# A nanobody against a DUF3892 domain-containing protein

The nanobody covered a surface where a helix lay beside a strand and neighbouring loops on a DUF3892 domain-containing protein from Bacilli. The helix displayed acidic side chains and a tryptophan, while the strand and loops offered tyrosines, isoleucine and exposed backbone.

Target sequence: MIYADKITFNRGDEKRLETIVRIHLFSTSGEGISGWYYKEDINEWLHENSYKIVVYIDPYPELIPVDGDNVKYVRSSKDDTEEDNLLKLDTYYEKQ

Starting nanobody: EVQLVESGGGLVQAGGSLRLSCAASGFTFGIPGDGWYRQAPGKQRVVVASIFNAGSTYYPDSVKGRFTISRDNAKNTVYLQMNSLKPEDTAVYYCAKAYDFFFLEAHWGQGTQVTVSS

Folding the sequences together gives this model.
Amino acid sequence: MIYADKITFNRGDEKRLETIVRIHLFSTSGEGISGWYYKEDINEWLHENSYKIVVYIDPYPELIPVDGDNVKYVRSSKDDTEEDNLLKLDTYYEKQ
Amino acid sequence: EVQLVESGGGLVQAGGSLRLSCAASGFTFGIPGDGWYRQAPGKQRVVVASIFNAGSTYYPDSVKGRFTISRDNAKNTVYLQMNSLKPEDTAVYYCAKAYDFFFLEAHWGQGTQVTVSS
């Protein structure tokens, strides 16, 4: 199983799904993918592969690729909360 | 015909640097990933660097911080910059183009020897 547990933003951006820069992934099955990935590579990965990535917050919602007009990004499956679970992950900032 | 040609290997003293190149012909970059792999005598071929279309990279802990993968799409060429080389880095290095993120199907080059003397 592949988990997303951390996200980054650029300083000064509003914190939205579209403005996430990178997402940290880790695997419990020993796959050599652990690390930070640009959201665009994850978007492509989700279109190309049958493997699922889930947010590391109960109930572990699946990441879903989103192809906007000017930005490719990801969201998680909706639950009963107002905020996407991906945005609830530990947040870091890209270097200036 | 798809061809991958590695170059830049050789003999170097520990602490030194080498830059490997992989020139590709017969297909375009932009399929899920490119990678560098190495195989020491009597051991399995293992990944040492991967690069993806938007620029994400992967390195195992054994080379992280010392090796850097990069790509020049205009030249259809992938590079591996190897710094702070150790005798344990001695191996045949292969470039690969993978058709999937799990590298189940890939084209391989012939390999280039890197030998690091203590």

Numbering is sequential along each chain and follows no antibody scheme. All structures were predicted, and effects on binding were read from computed scores rather than measured.

At the start, the binder's CDR2 loop gathered residues 52 to 56 around target D41, with binder Y58 resting on target G32 and I33. From CDR3, F101 lay against target W45 and F102 against target Y51. Each step modified the baseline, meaning the best design so far, and was compared with it.

## Step 1: F to A at position 52, S to M at position 56

Alanine at 52 with methionine at 56 was far inferior by the score. Binder F52 and S56 had both packed against target Y37 and D41, and S56 had hydrogen-bonded to D41 and the Y38 backbone. The variant could not be placed reliably. Losing either the ring or the hydroxyl might have been responsible.

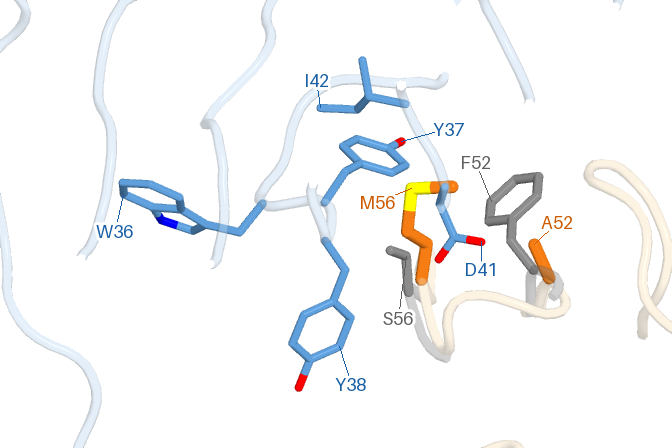
F to A at 52 and S to M at 56 are overlaid on the baseline pose, with old side chains gray, new ones orange, and target residues including Y37, Y38 and D41 blue. Each close-up shows one of several predicted models, with close polar atoms joined by dashes; some don't hold up in repeat predictions, and the text doesn't count them.

## Step 2: G to I at position 55, F to W at position 101

Isoleucine at 55 and tryptophan at 101 were expected to hurt greatly. In the baseline, the binder's G55 backbone bonded to target D41 and F101 touched target W45, but no dependable arrangement emerged for the variant. Glycine permits turns that branched residues resist, so CDR2 may have been strained, although the larger ring could also have contributed.

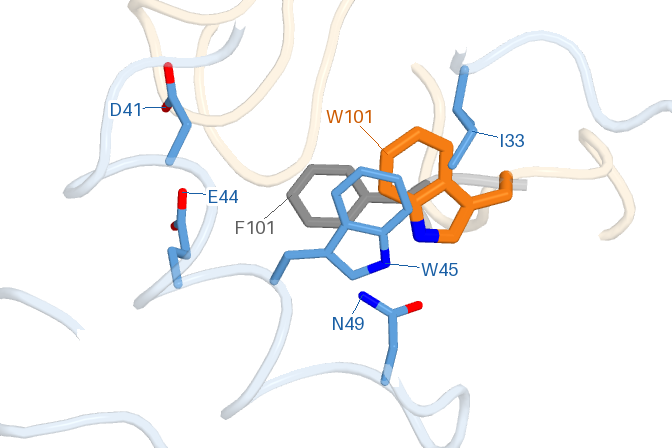
F to W at 101 is overlaid on the baseline pose near target I33 and W45.

## Step 3: F to Q at position 102

Glutamine at 102, on its own, scored far below the baseline. The binder's phenylalanine had rested on target Y51, and without it the predicted complex became uncertain. A polar amide was probably a poor replacement for a broad nonpolar face against that tyrosine.

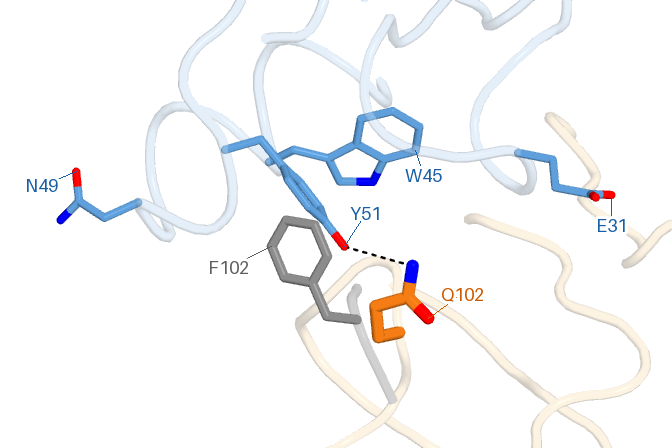
F to Q at 102 is shown with target E31, W45 and Y51.

## Step 4: A to V at position 54, Y to F at position 58

The variant with valine at 54 and phenylalanine at 58 was inferior by the score. Binder A54 had sat against target E40 and D41, with a backbone bond to D41, while Y58 had covered target G32 and I33. The new contacts could not be trusted, leaving both crowding by valine and loss of the tyrosine hydroxyl as possible causes.

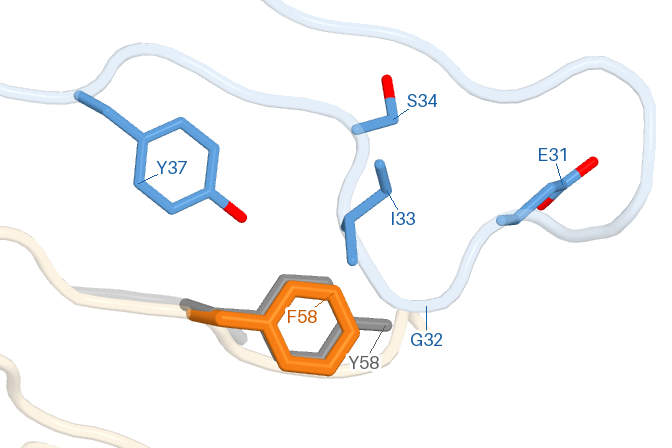
Y to F at 58 appears beside target G32, I33 and S34.

## Step 5: N to A at position 53, F to I at position 101

Alanine at 53 and isoleucine at 101 left the score about level, and neither was kept. Binder A53 preserved the backbone bond to target D41 but gave up asparagine's hydrogen bond and packing with E44. Binder I101 still touched target W45 and also reached Y51. A loss may have offset a gain, or both substitutions may have mattered little.

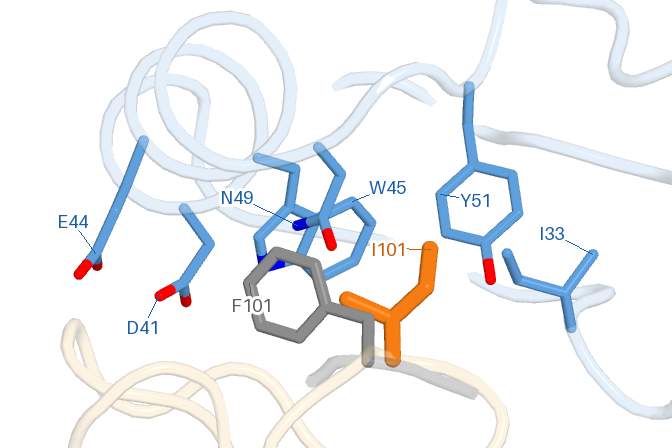
F to I at 101 is shown with target I33, W45 and Y51.

## Step 6: F to E at position 52, N to K at position 53

Placing glutamate at 52 and lysine at 53 was expected to hurt severely. The old binder residues had contacted target Y37, D41 and E44, whereas the variant had no convincing fit. A carboxylate in place of the ring could have repelled D41, though its effect was not separated from that of lysine.

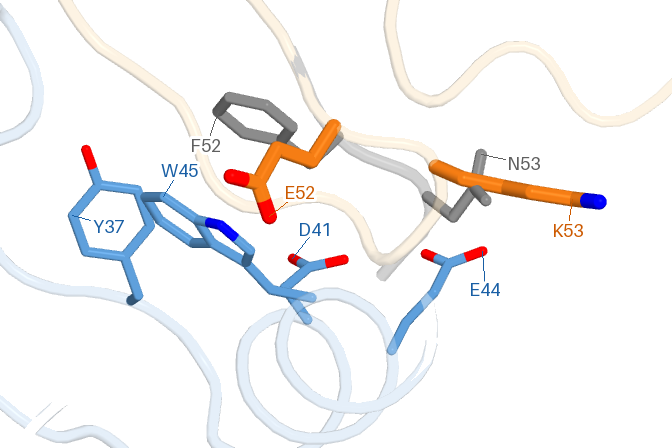
F to E at 52 and N to K at 53 are overlaid on the baseline pose near target Y37, D41 and E44.

## Step 7: D to S at position 34, F to M at position 101

Serine at 34 with methionine at 101 was superior by the score, and the pair entered the baseline. Binder M101 kept the contact with target W45 and added I33, while binder P32 now touched target E44. Position 34 made no consistent target contact before or after.

Flexible methionine may have fitted the nonpolar patch better than a rigid ring. Removing a negative charge may also have suited this acidic surface, so neither substitution could take sole credit.

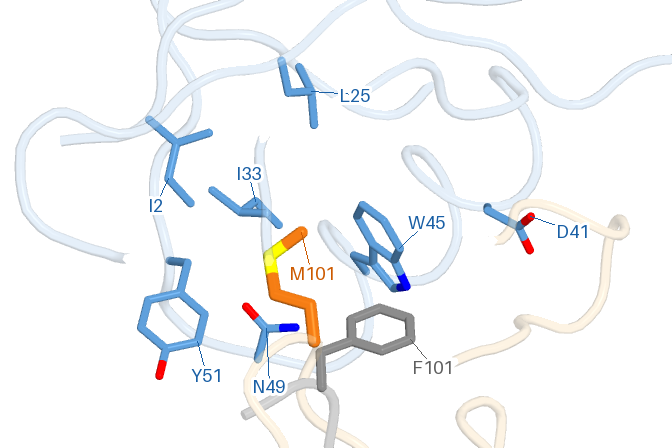
F to M at 101 appears among target I33, W45 and Y51.

## Step 8: P to K at position 32

Lysine at 32 was expected to help and was carried forward. Proline at this CDR1 position had touched only target E44. Lysine lay along both E44 and E48 and formed a salt bridge with E48. Elsewhere, binder Y58 gained a hydrogen bond to the backbone of target G32.

Residues four apart share a face of a helix, so one long, positive side chain can reach both glutamates. That pairing plausibly explained the gain.

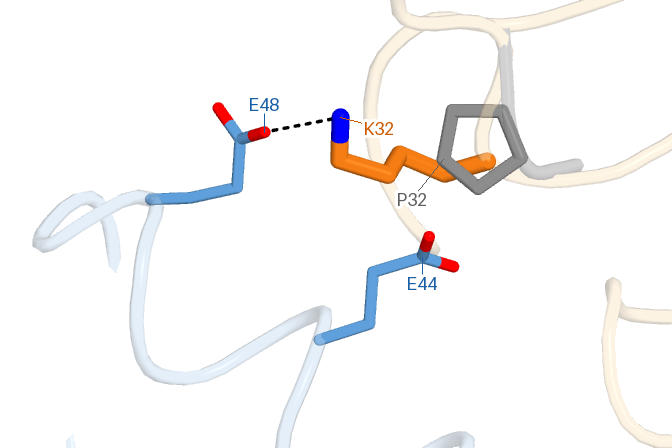
P to K at 32 is shown beside target E44 and E48.

## Step 9: K to R at position 32, G to E at position 55

With arginine at 32 and glutamate at 55, the design was far inferior by the score. Its placement was too uncertain to tell whether the salt bridge to target E48 or the backbone bond to D41 survived. Arginine preserved the positive charge, making a new acid beside D41 the likelier, though unproven, cause.

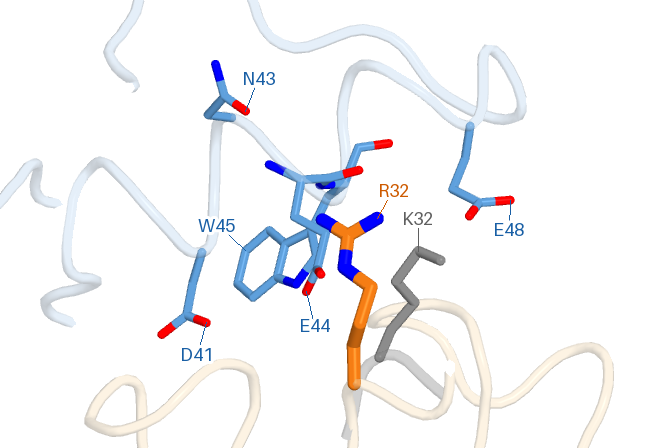
K to R at 32 is overlaid on the baseline pose near target E44 and E48.

## Step 10: S to N at position 56, F to L at position 102

Asparagine at 56 together with leucine at 102 was expected to hurt badly. Binder S56 had bonded to target Y38 and D41, and F102 by now lay against target I2, I33 and Y51. No reliable complex was obtained. Leucine remained nonpolar but may have covered less of that patch, while asparagine may have disturbed the hydrogen bonds.

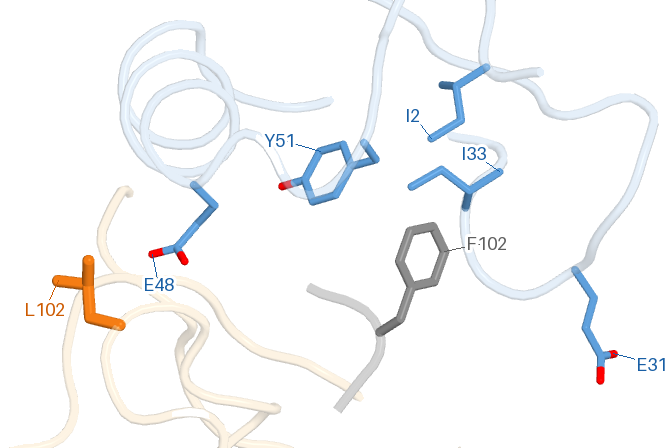
F to L at 102 is overlaid on the baseline pose among target I2, I33 and Y51.

## Step 11: S to W at position 56, Y to R at position 99

The score fell steeply with tryptophan at 56 and arginine at 99. Binder Y99 had lacked a steady target partner, whereas S56 had fitted closely against target Y37, Y38 and D41. The variant's position was unresolved, possibly because an indole could not occupy serine's small space.

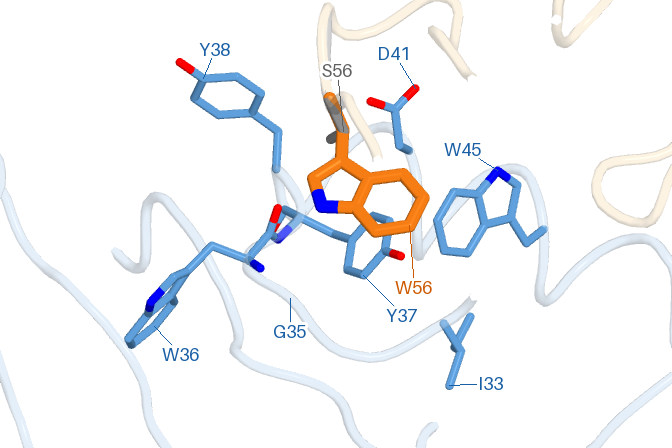
S to W at 56 is overlaid on the baseline pose near target Y37, Y38 and D41.

## Step 12: S to N at position 56

Asparagine at 56 alone was far inferior by the score. Serine's bonds to target D41 and the Y38 backbone gave way to an interface that could not be modelled confidently. This substitution was therefore enough for a loss like that in step 10, leaving leucine's effect unknown. Polarity apparently did not suffice: the site seemed to need serine's short reach as well.

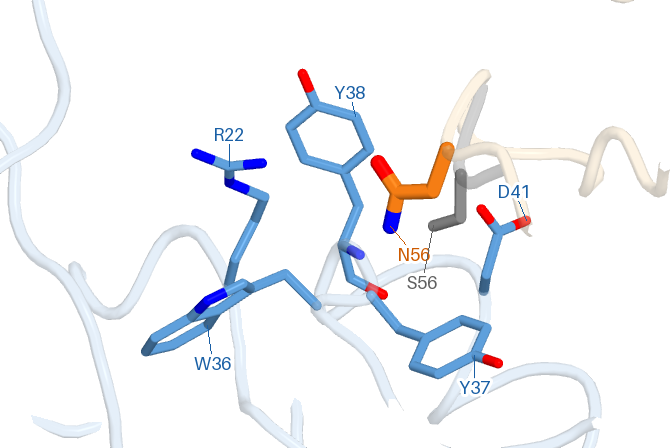
S to N at 56 is overlaid on the baseline pose beside target Y37, Y38 and D41.

## Step 13: G to T at position 55, Y to F at position 58

Threonine at 55 and phenylalanine at 58 were expected to hurt greatly. Binder G55 had bonded to target D41, and Y58 to the backbone of target G32, but the variant found no clear placement. Phenylalanine lacks a hydroxyl, and threonine may have distorted the loop. Every replacement of G55 had scored very poorly, though always alongside another substitution.

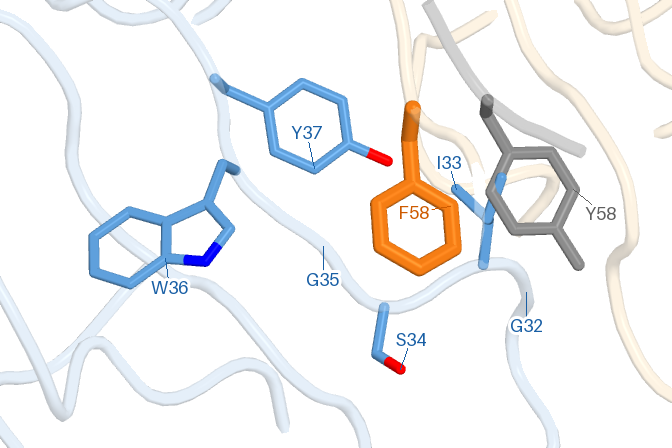
Y to F at 58 is shown with target G32, I33 and Y37.

## Step 14: N to R at position 53

By the score, arginine at 53 was far inferior. It kept the backbone bond to target D41 and exchanged asparagine's hydrogen bond and packing with E44 for a salt bridge. Binder M101 gained contact with target Y37, but F52 lost it, and binder K32 stopped packing against target E44 and E48. The long side chain seemed to unsettle its neighbours at a cost that its salt bridge could not repay.

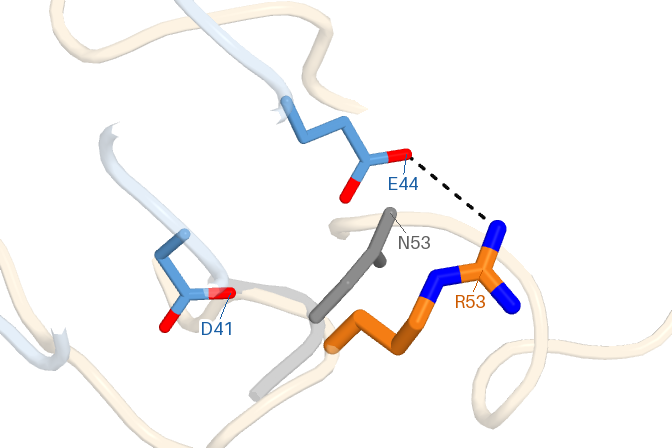
N to R at 53 appears beside target D41 and E44.

## Step 15: N to R at position 53, Y to V at position 99

Combining arginine at 53 with valine at 99 was expected to hurt. Binder R53 retained only its backbone bond to target D41, and V99 just grazed target W45 and E48. Binder A54 reached target Y38, while Y58 and D61 picked up target E31. However, binder K32 lost its packing on both glutamates and its salt bridge, which may have outweighed those additions.

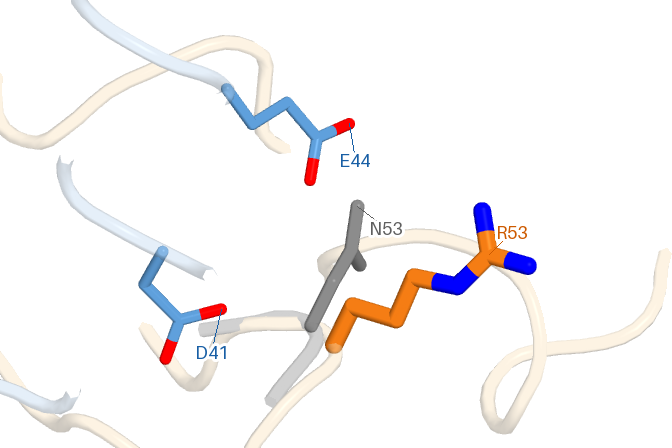
N to R at 53 is shown with target D41 and E44.

## Step 16: G to A at position 33, E to K at position 105

Alanine at 33 with lysine at 105 was superior by the score, and both were kept. Neither binder position touched the target consistently before or after, and Y58 lost its bond to the backbone of target G32, so the contacts did not explain the gain. Alanine might have steadied CDR1, or the charge reversal might have favored approach to an acidic surface.

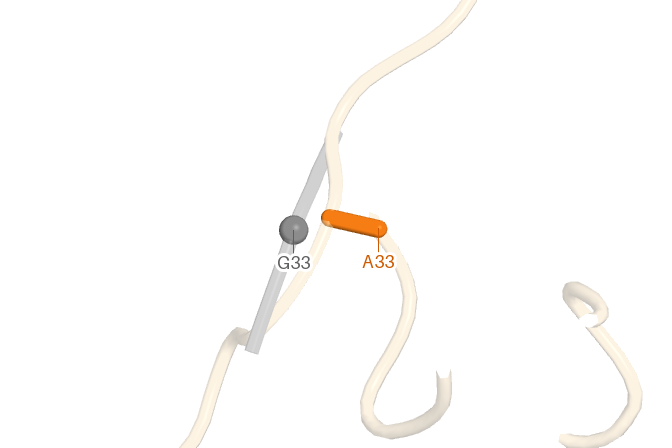
G to A at 33 is shown, with no target residue near enough to draw.

## The resulting design

The best design came from step 16 and was far superior to the start by the score. It carried P to K at 32, G to A at 33, D to S at 34, F to M at 101 and E to K at 105, and its interface was predicted with confidence.

Final nanobody: EVQLVESGGGLVQAGGSLRLSCAASGFTFGIKASGWYRQAPGKQRVVVASIFNAGSTYYPDSVKGRFTISRDNAKNTVYLQMNSLKPEDTAVYYCAKAYDMFFLKAHWGQGTQVTVSS

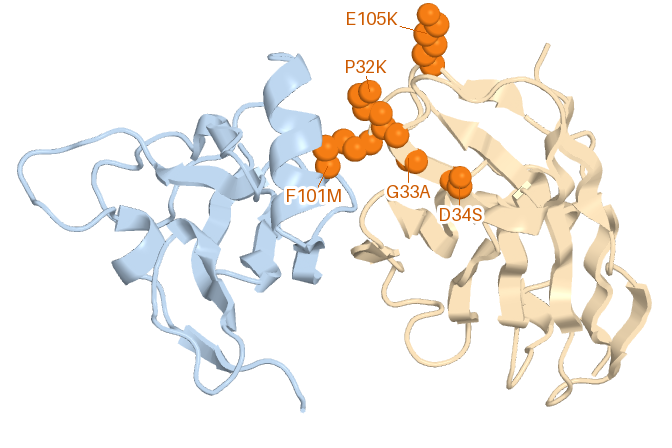
The whole complex shows the target in pale blue and the binder in pale orange, with side chains that differ from the start as orange spheres.

## What this target wants from a binder

The predictions favored a compact CDR2 around target D41: aromatic F52, modestly sized N53, small A54 and G55, and serine at 56, with Y58 on the adjacent target loop. Single substitutions supported the choices at 53 and 56, while the others rested on paired changes.

In CDR3, they favored nonpolar side chains, with M101 against target I33, W45 and Y51, and the F102 ring against I2, E31, I33 and Y51. In CDR1, lysine at 32 suited target E44 and E48. Removing binder acids outside the contact surface accompanied gains but was never tested alone.

The predictions argued against enlarging S56, placing polar glutamine at 102 and, less certainly, adding bulk or negative charge beside target D41. Positive charge also needed the right position: lysine at 32 was expected to help, whereas arginine at 53, facing the same helix, was expected to hurt.